The surface covered by this nanobody was mostly a face of beta strands on an ACT domain-containing protein from Telmatospirillum. It mixed hydrophobic side chains with tyrosines and charged residues, and was bordered by an arginine-bearing loop and both ends of the chain.

Target sequence: MNAALPPTLTTHLVSVVADADPGLLARLSGVLARLEILPLQIYSRLHQDAERRGGQADDNSAHLEIDLYLSAASAGNKDRLVALLRAMVGVESVATSA

Starting nanobody: QVQLVESVGGLVQPGDSLRLSCAASGPDFDLYAVAWFRQVPGKEREFVSHITLHGYTDYADSVEGRFTISRDSAKRTVYLQMNTLAPEDTAAYYCAARLGQPGNYYNPDDYESWGQGTLVTVSS

The predicted pose of the binder on its target:
Amino acid sequence: MNAALPPTLTTHLVSVVADADPGLLARLSGVLARLEILPLQIYSRLHQDAERRGGQADDNSAHLEIDLYLSAASAGNKDRLVALLRAMVGVESVATSA
Amino acid sequence: QVQLVESVGGLVQPGDSLRLSCAASGPDFDLYAVAWFRQVPGKEREFVSHITLHGYTDYADSVEGRFTISRDSAKRTVYLQMNTLAPEDTAAYYCAARLGQPGNYYNPDDYESWGQGTLVTVSS
């Protein structure tokens, strides 16, 4: 349940699409540990090949969609987190607020 | 947070198609998941479809194959294409949004912002 989080005023989102690689979550956790970031919430969902993206067939691979909800206090490291995630093997994309 | 406005619904006949749109204003729309719910008076809101911020979709069993959800980030709009409409689809349709992925996307309580709703009537 995520009802305790305030909407967007004190929460920053970093959202990742990555290969469905069992080691990906461990590597992501390692980056969080290196940056000393404790997210308010982490949510991960596996999308199978049968699920469509924007009404189009995916490229026949399963993917992880991982959301990291950061406090304002943690957001000072957001740019470095995003850069490390974008460089991580298996990460397809990272979306975050400007 | 985002503000949501649904398009005008309508009165249609069985077998017809209708496209609803949900226009968003506010910052960071590209980071929001969006869902459609529907409600018949006297009943609970029912999940119809959702689309994540990365474009992954899912549908209630009752509409899968007939309805298609999509989003256009440039227009800050989510669409629900409703084909092969039946009287059972008659309801008020609501779009809803939340930052990131809902933990339980079937559950209206996981959404932060709601449109005012738009009536779709399929004649019996």

Every structure and every effect on binding described here was computed, not measured. Residues are numbered sequentially along each chain, not by an antibody scheme. Each trial edited the best nanobody so far, called the reference, and was compared with it.

Trial 1 combined L to S at position 31, Y to S at position 32 and Y to P at position 56. In CDR1, L31 lay against target L13, A95, T96 and S97, while Y32 had no steady contact. In CDR2, Y56 met target H47, R53 and E65. The variant was predicted to bind worse. It could not be placed reliably, though removing two large contact side chains was a plausible cause.

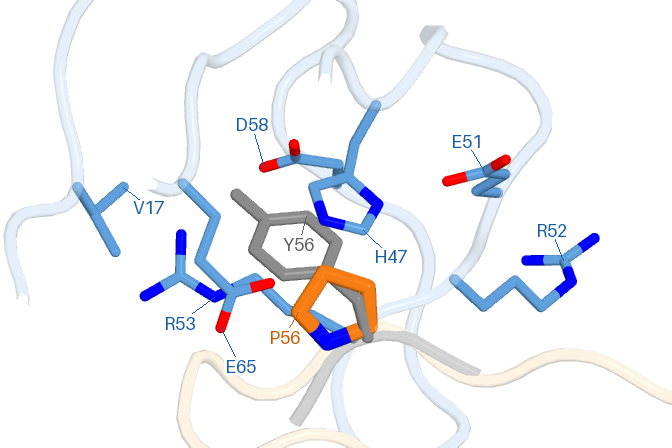
Y to P at position 56, overlaid on the earlier pose, with the old side chain gray, the new one orange and target residues including H47, R53 and E65 blue. The close-ups each come from a single predicted structure, whose polar contacts are dashed; only those that persist from model to model count as bonds in the text.

Trial 2 changed I to F at position 51, a CDR2 residue without a steady target contact. It scored below the reference. No dependable pose emerged, so contacts could not explain the loss.

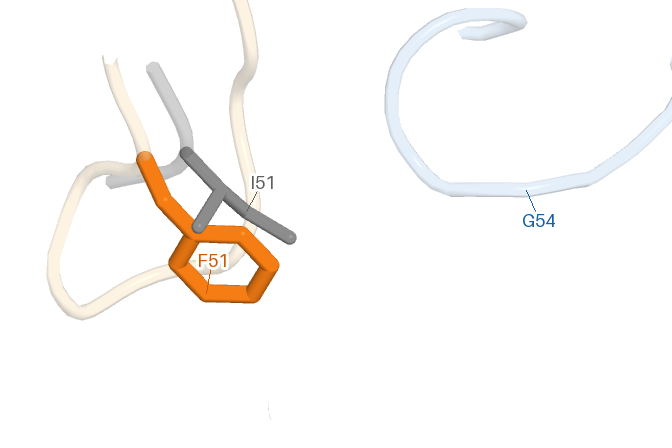
I to F at position 51, with target G54.

Trial 3 made three CDR2 edits: Y to T at position 56, T to D at position 57 and D to Y at position 58. Y56 hydrogen-bonded to target R53 and T57 to the backbone of target R52, while D58 grazed target R45. The modelled interface deteriorated sharply. The pose became uncertain, perhaps because neighboring attachments were disturbed together.

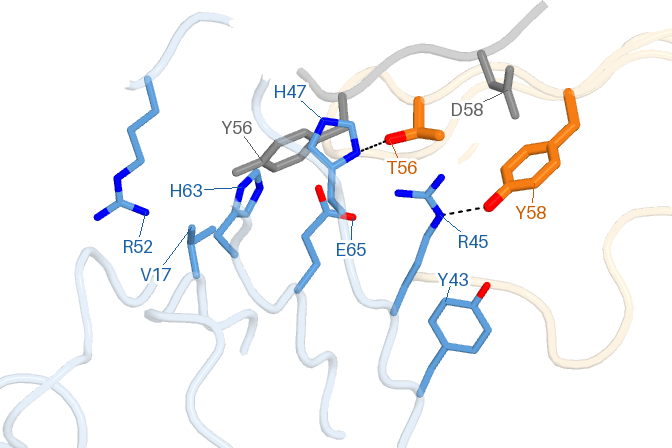
Y to T at position 56 and D to Y at position 58, with target R45, H47, R52 and E65.

Trial 4 substituted I to P at position 51, where the isoleucine had no regular partner on the target. The variant came out far behind in the prediction, with no settled pose. Since both phenylalanine and proline fared poorly, isoleucine may have supported the shape of CDR2.

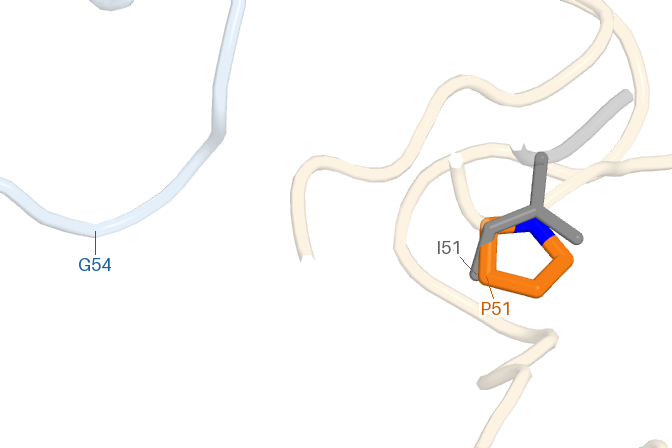
I to P at position 51, with target G54.

Trial 5 changed Q to N at position 101 in CDR3. The glutamine rested against target Y43, E65 and D67 and hydrogen-bonded to the backbone of E65. The modelled interface improved, and this design became the reference. Asparagine stayed against Y43 and D67 and hydrogen-bonded to the E65 and D67 side chains. The backbone of binder H54 gained a bond to E65, while that of binder L99 lost one to target Y69. Being one carbon shorter probably placed the amide better for the two carboxylates.

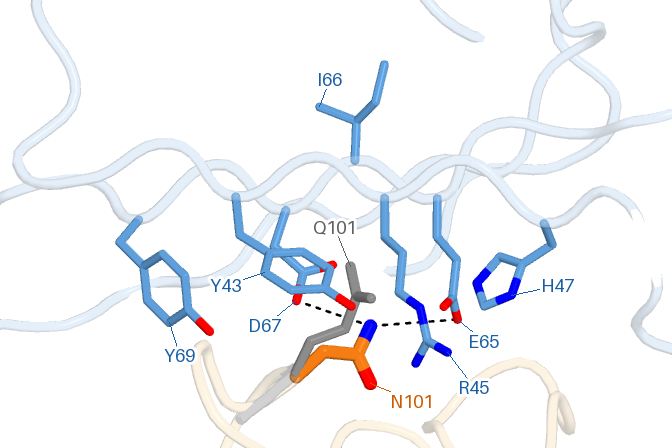
Q to N at position 101, with target Y43, E65, D67 and Y69.

Trial 6 joined G to Y at position 55, L to D at position 99 and P to F at position 102. G55 in CDR2 brushed target E51 and R53; in CDR3, L99 sat on target L13 and P102 skimmed target Y43. Predicted binding was far worse. No trustworthy pose was found. A charge beside hydrophobic L13 may have been costly, as may replacing glycine and proline, which often shape loops.

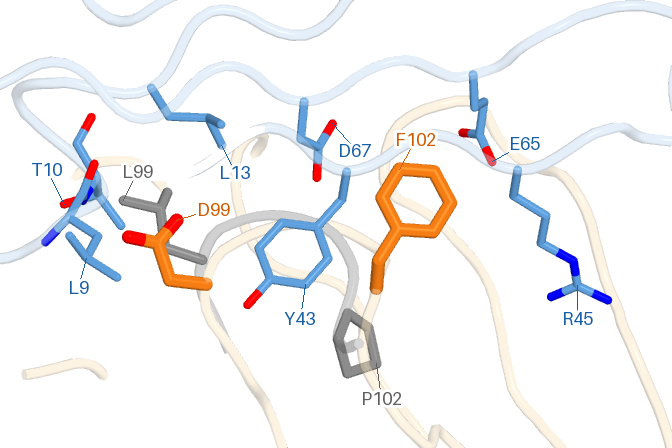
P to F at position 102 and L to D at position 99, with target L13, Y43 and R45.

Trial 7 introduced A to G at position 33, R to T at position 98 and N to R at position 101. A33 in CDR1 had no steady contact, R98 in CDR3 hydrogen-bonded to target Y69, and N101 engaged target E65 and D67. Together the edits were expected to hurt. R101 formed salt bridges with both acids but approached the positive target R45, and T98 lost the Y69 bond. Repulsion or the missing bond could have outweighed the bridges.

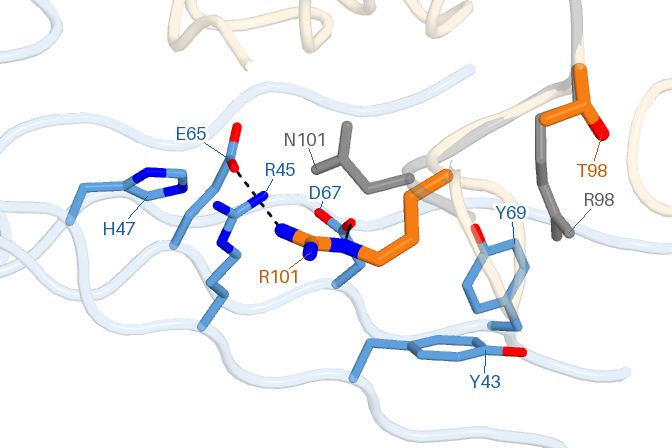
N to R at position 101 and R to T at position 98, with target R45, E65, D67 and Y69.

Trial 8 edited each CDR: D to S at position 28, L to Y at position 53 and D to L at position 109. The old contacts were faint: D28 with target S97 and A98, L53 with target S15, E65 and D67, and D109 with target N2. The variant scored far below the reference. Its placement was unresolved, leaving the cause unclear.

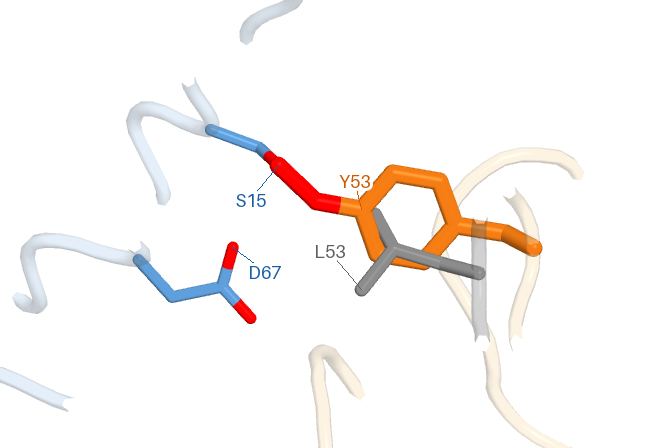
L to Y at position 53, with target S15 and D67.

Trial 9 changed Y to S at position 56, whose ring in this reference lay against target H47, R52 and E65. It came out behind in the prediction. Serine kept the H47 contact and hydrogen-bonded to target H63 and E65, but lost R52, and binder H54 lost its backbone bond to E65. New polar bonds apparently could not replace a broad aromatic surface.

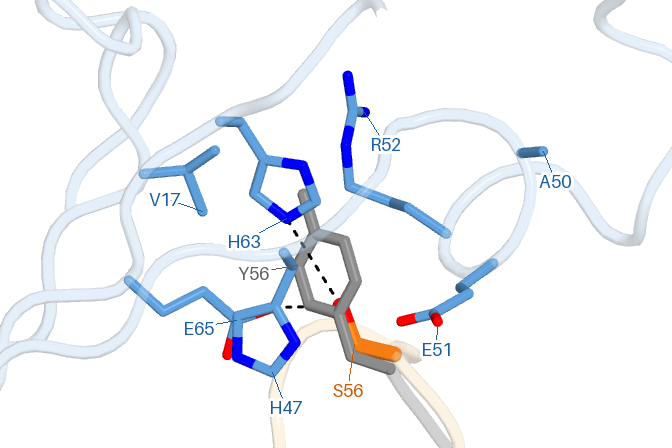
Y to S at position 56, with target H47, R52, H63 and E65.

Trial 10 made the edit L to T at position 31, where leucine covered target L13, A95, T96 and S97. Predicted binding was essentially unchanged, and leucine was retained. Threonine reached all of these except A95, which seemed to be enough.

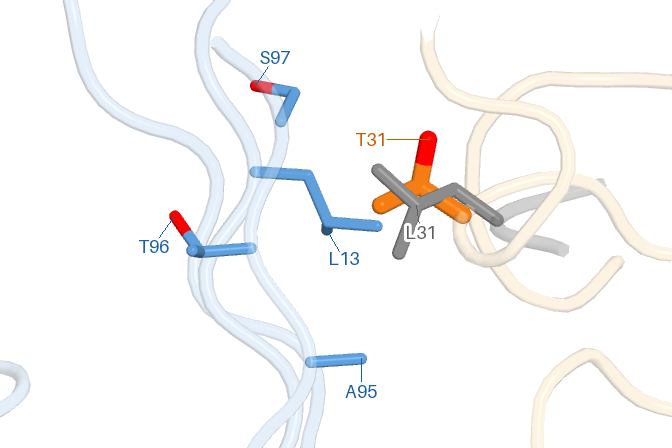
L to T at position 31, with target L13, A95, T96 and S97.

Trial 11 changed L to F at position 99, which leaned on target L13. The variant was predicted to bind better and became the reference. Phenylalanine kept L13 and also reached target P7, although that contact did not persist in later models. The larger ring probably covered this hydrophobic patch more fully.

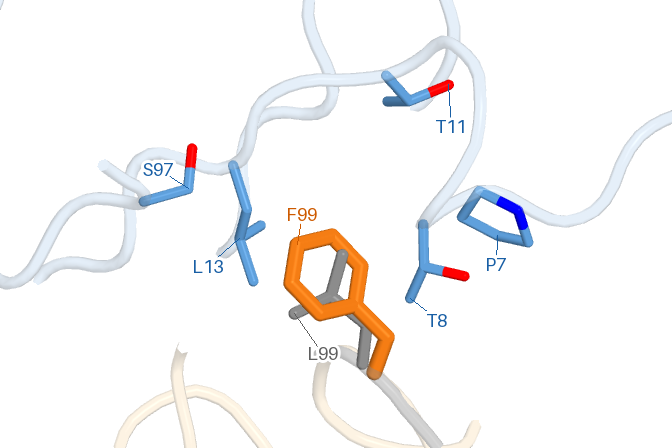
L to F at position 99, with target P7, T8 and L13.

Trial 12 changed R to I at position 98, the hydrogen-bond partner of target Y69. The modelled interface deteriorated. Isoleucine made no steady contact, and contacts elsewhere were both gained and lost. As with threonine earlier, the side chain was probably too short to take over arginine's role.

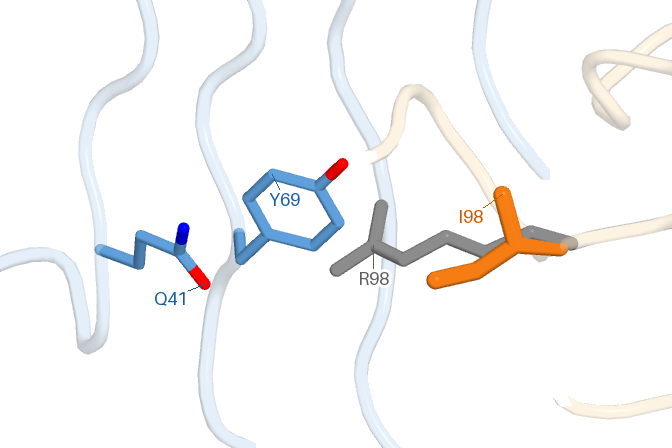
R to I at position 98, with target Q41 and Y69.

Trial 13 swapped E to D at position 112, a CDR3 site with no lasting target contact. The prediction was about level, and the edit was not kept. Aspartate preserved the charge and likewise found no partner.

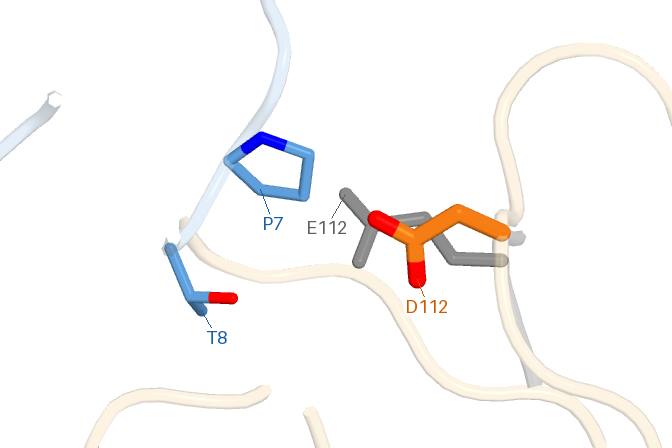
E to D at position 112, with target P7 and T8.

Trial 14 combined Y to P at position 32, G to E at position 55 and T to V at position 57. Y32 had no steady contact, G55 grazed target R53, and T57 lightly met target E51 and G54. The variant fell far behind in the prediction. E55 formed a salt bridge with R53 and V57 a backbone bond with E51, but the losses included binder D58's salt bridge to target R45 and binder D28's contact with target S97. Engaging the target loop may have compromised the fit elsewhere, or proline may have strained CDR1.

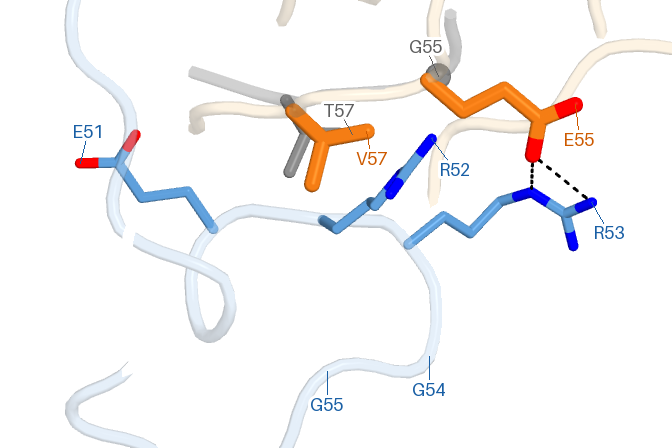
G to E at position 55 and T to V at position 57, with target E51, R52 and R53.

Trial 15 brought together L to S at position 31, L to H at position 53 and P to V at position 102. L31 covered the patch around target L13, L53 skimmed target L13, S15, E65 and D67, and P102 brushed target Y43. These edits were expected to hurt greatly. The pose was indeterminate. Serine at position 31 had now appeared in two losing variants, but never alone, so its share remained unknown.

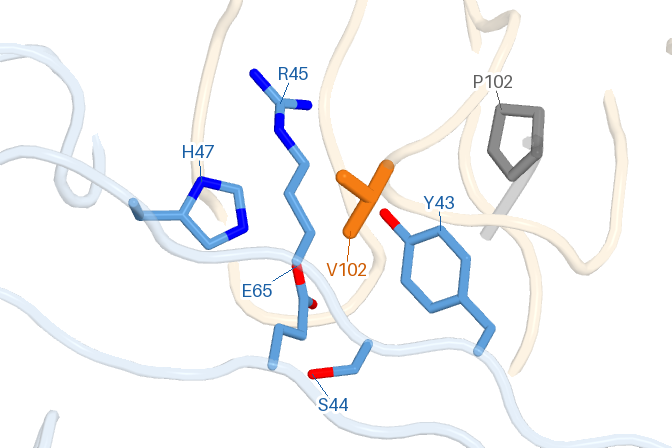
P to V at position 102, overlaid on the earlier pose, with target Y43, R45 and E65.

Trial 16 made the edits D to H at position 30, Y to F at position 56 and G to P at position 103. D30 in CDR1 had no steady contact, Y56 lay against target H47, R52 and E65, and G103 in CDR3 just reached target Y43. The variant scored above the reference and replaced it. H30 hydrogen-bonded to the backbone of target T96, F56 nestled among target V17, H47, R53, H63 and E65, and P103 rested on Y43. Dropping the hydroxyl may have let the ring settle toward V17, and proline may have stiffened CDR3, but no edit could be credited individually.

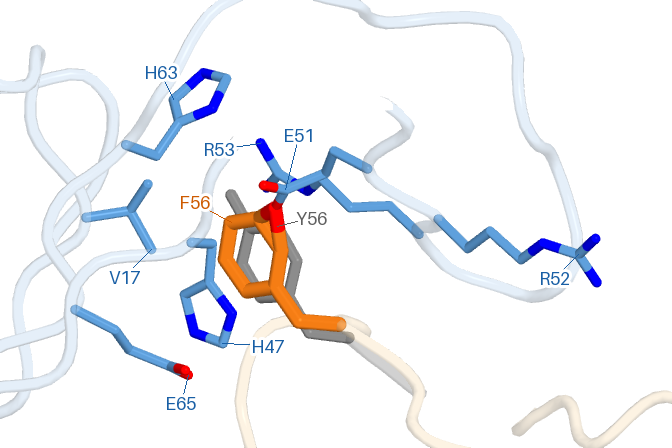
Y to F at position 56, with target V17, H47, R53, H63 and E65.

Trial 17 combined T to S at position 57, D to R at position 58 and F to K at position 99. T57 grazed target R52, D58 formed a salt bridge with target R45, and F99 sat on target L13. The prediction was for worse binding. S57 had no steady contact, R58 put a positive charge near R45, and K99 left L13, only brushing target Y69. Charge repulsion and lost hydrophobic contact probably both contributed.

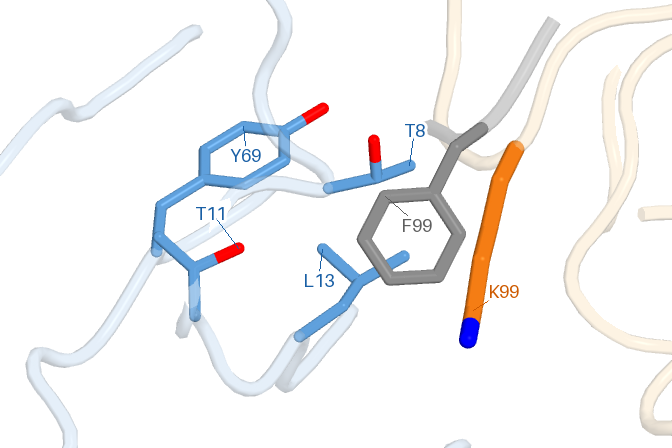
F to K at position 99, with target T11, L13 and Y69.

Trial 18 introduced D to E at position 28, T to I at position 52 and D to W at position 110. D28 skimmed target S97 and A98, T52 in CDR2 hydrogen-bonded to target E65, and D110 in CDR3 had no steady contact. The modelled interface deteriorated severely. The pose shifted: E28 bonded to the backbone of A98 and W110 met target N2, but I52, H54 and F56 all lost their hold on E65. Removing threonine's hydroxyl was a plausible trigger, though it was not tested alone.

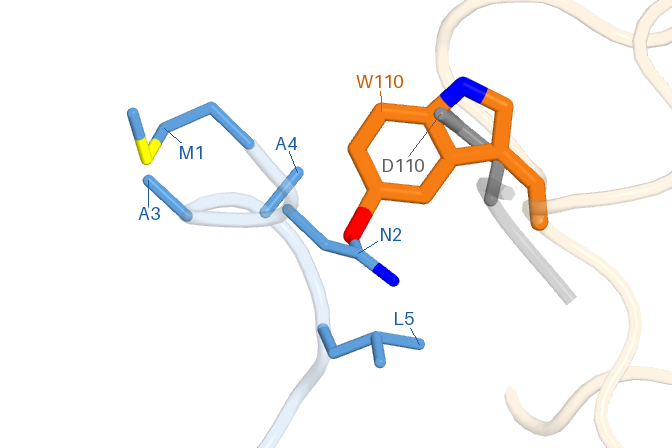
D to W at position 110, with target M1, N2 and A3.

The best design overall came from trial 16 and was predicted to bind far better than the start. It carried D to H at position 30, Y to F at position 56, L to F at position 99, Q to N at position 101 and G to P at position 103.

Final nanobody: QVQLVESVGGLVQPGDSLRLSCAASGPDFHLYAVAWFRQVPGKEREFVSHITLHGFTDYADSVEGRFTISRDSAKRTVYLQMNTLAPEDTAAYYCAARFGNPPNYYNPDDYESWGQGTLVTVSS

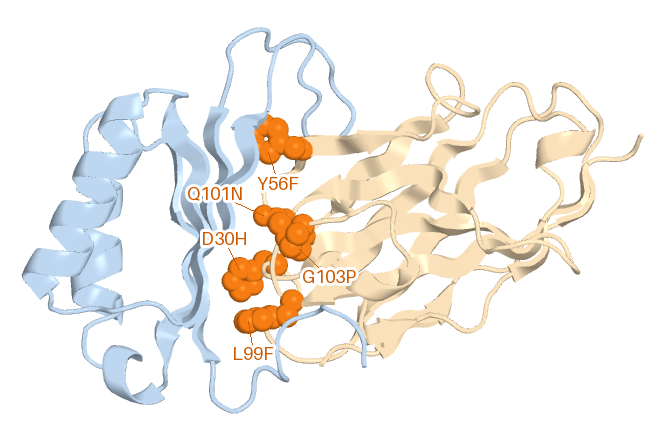
The final complex, with the target pale blue, the binder pale orange and side chains that differ from the start as orange spheres.

The predictions favored a binder that met target E65 and D67 with compact hydrogen-bonding side chains: T52, H54 and N101. Around this polar center they favored an aromatic ring at binder position 56, and phenylalanine at 99 with leucine or threonine at 31 over target L13. The best model also paired binder R98 with target Y69, and binder D58 and Y105 with target R45. Binder H30 and P103 added contacts, though they were favored only as a set with F56.

The predictions argued against replacing binder I51 with phenylalanine or proline, shrinking the ring at 56 or giving up R98. Less certainly, since the evidence came from combined edits, they disfavored a charge at 99, a positive side chain near target R45, and new peripheral contacts gained at the expense of target E65.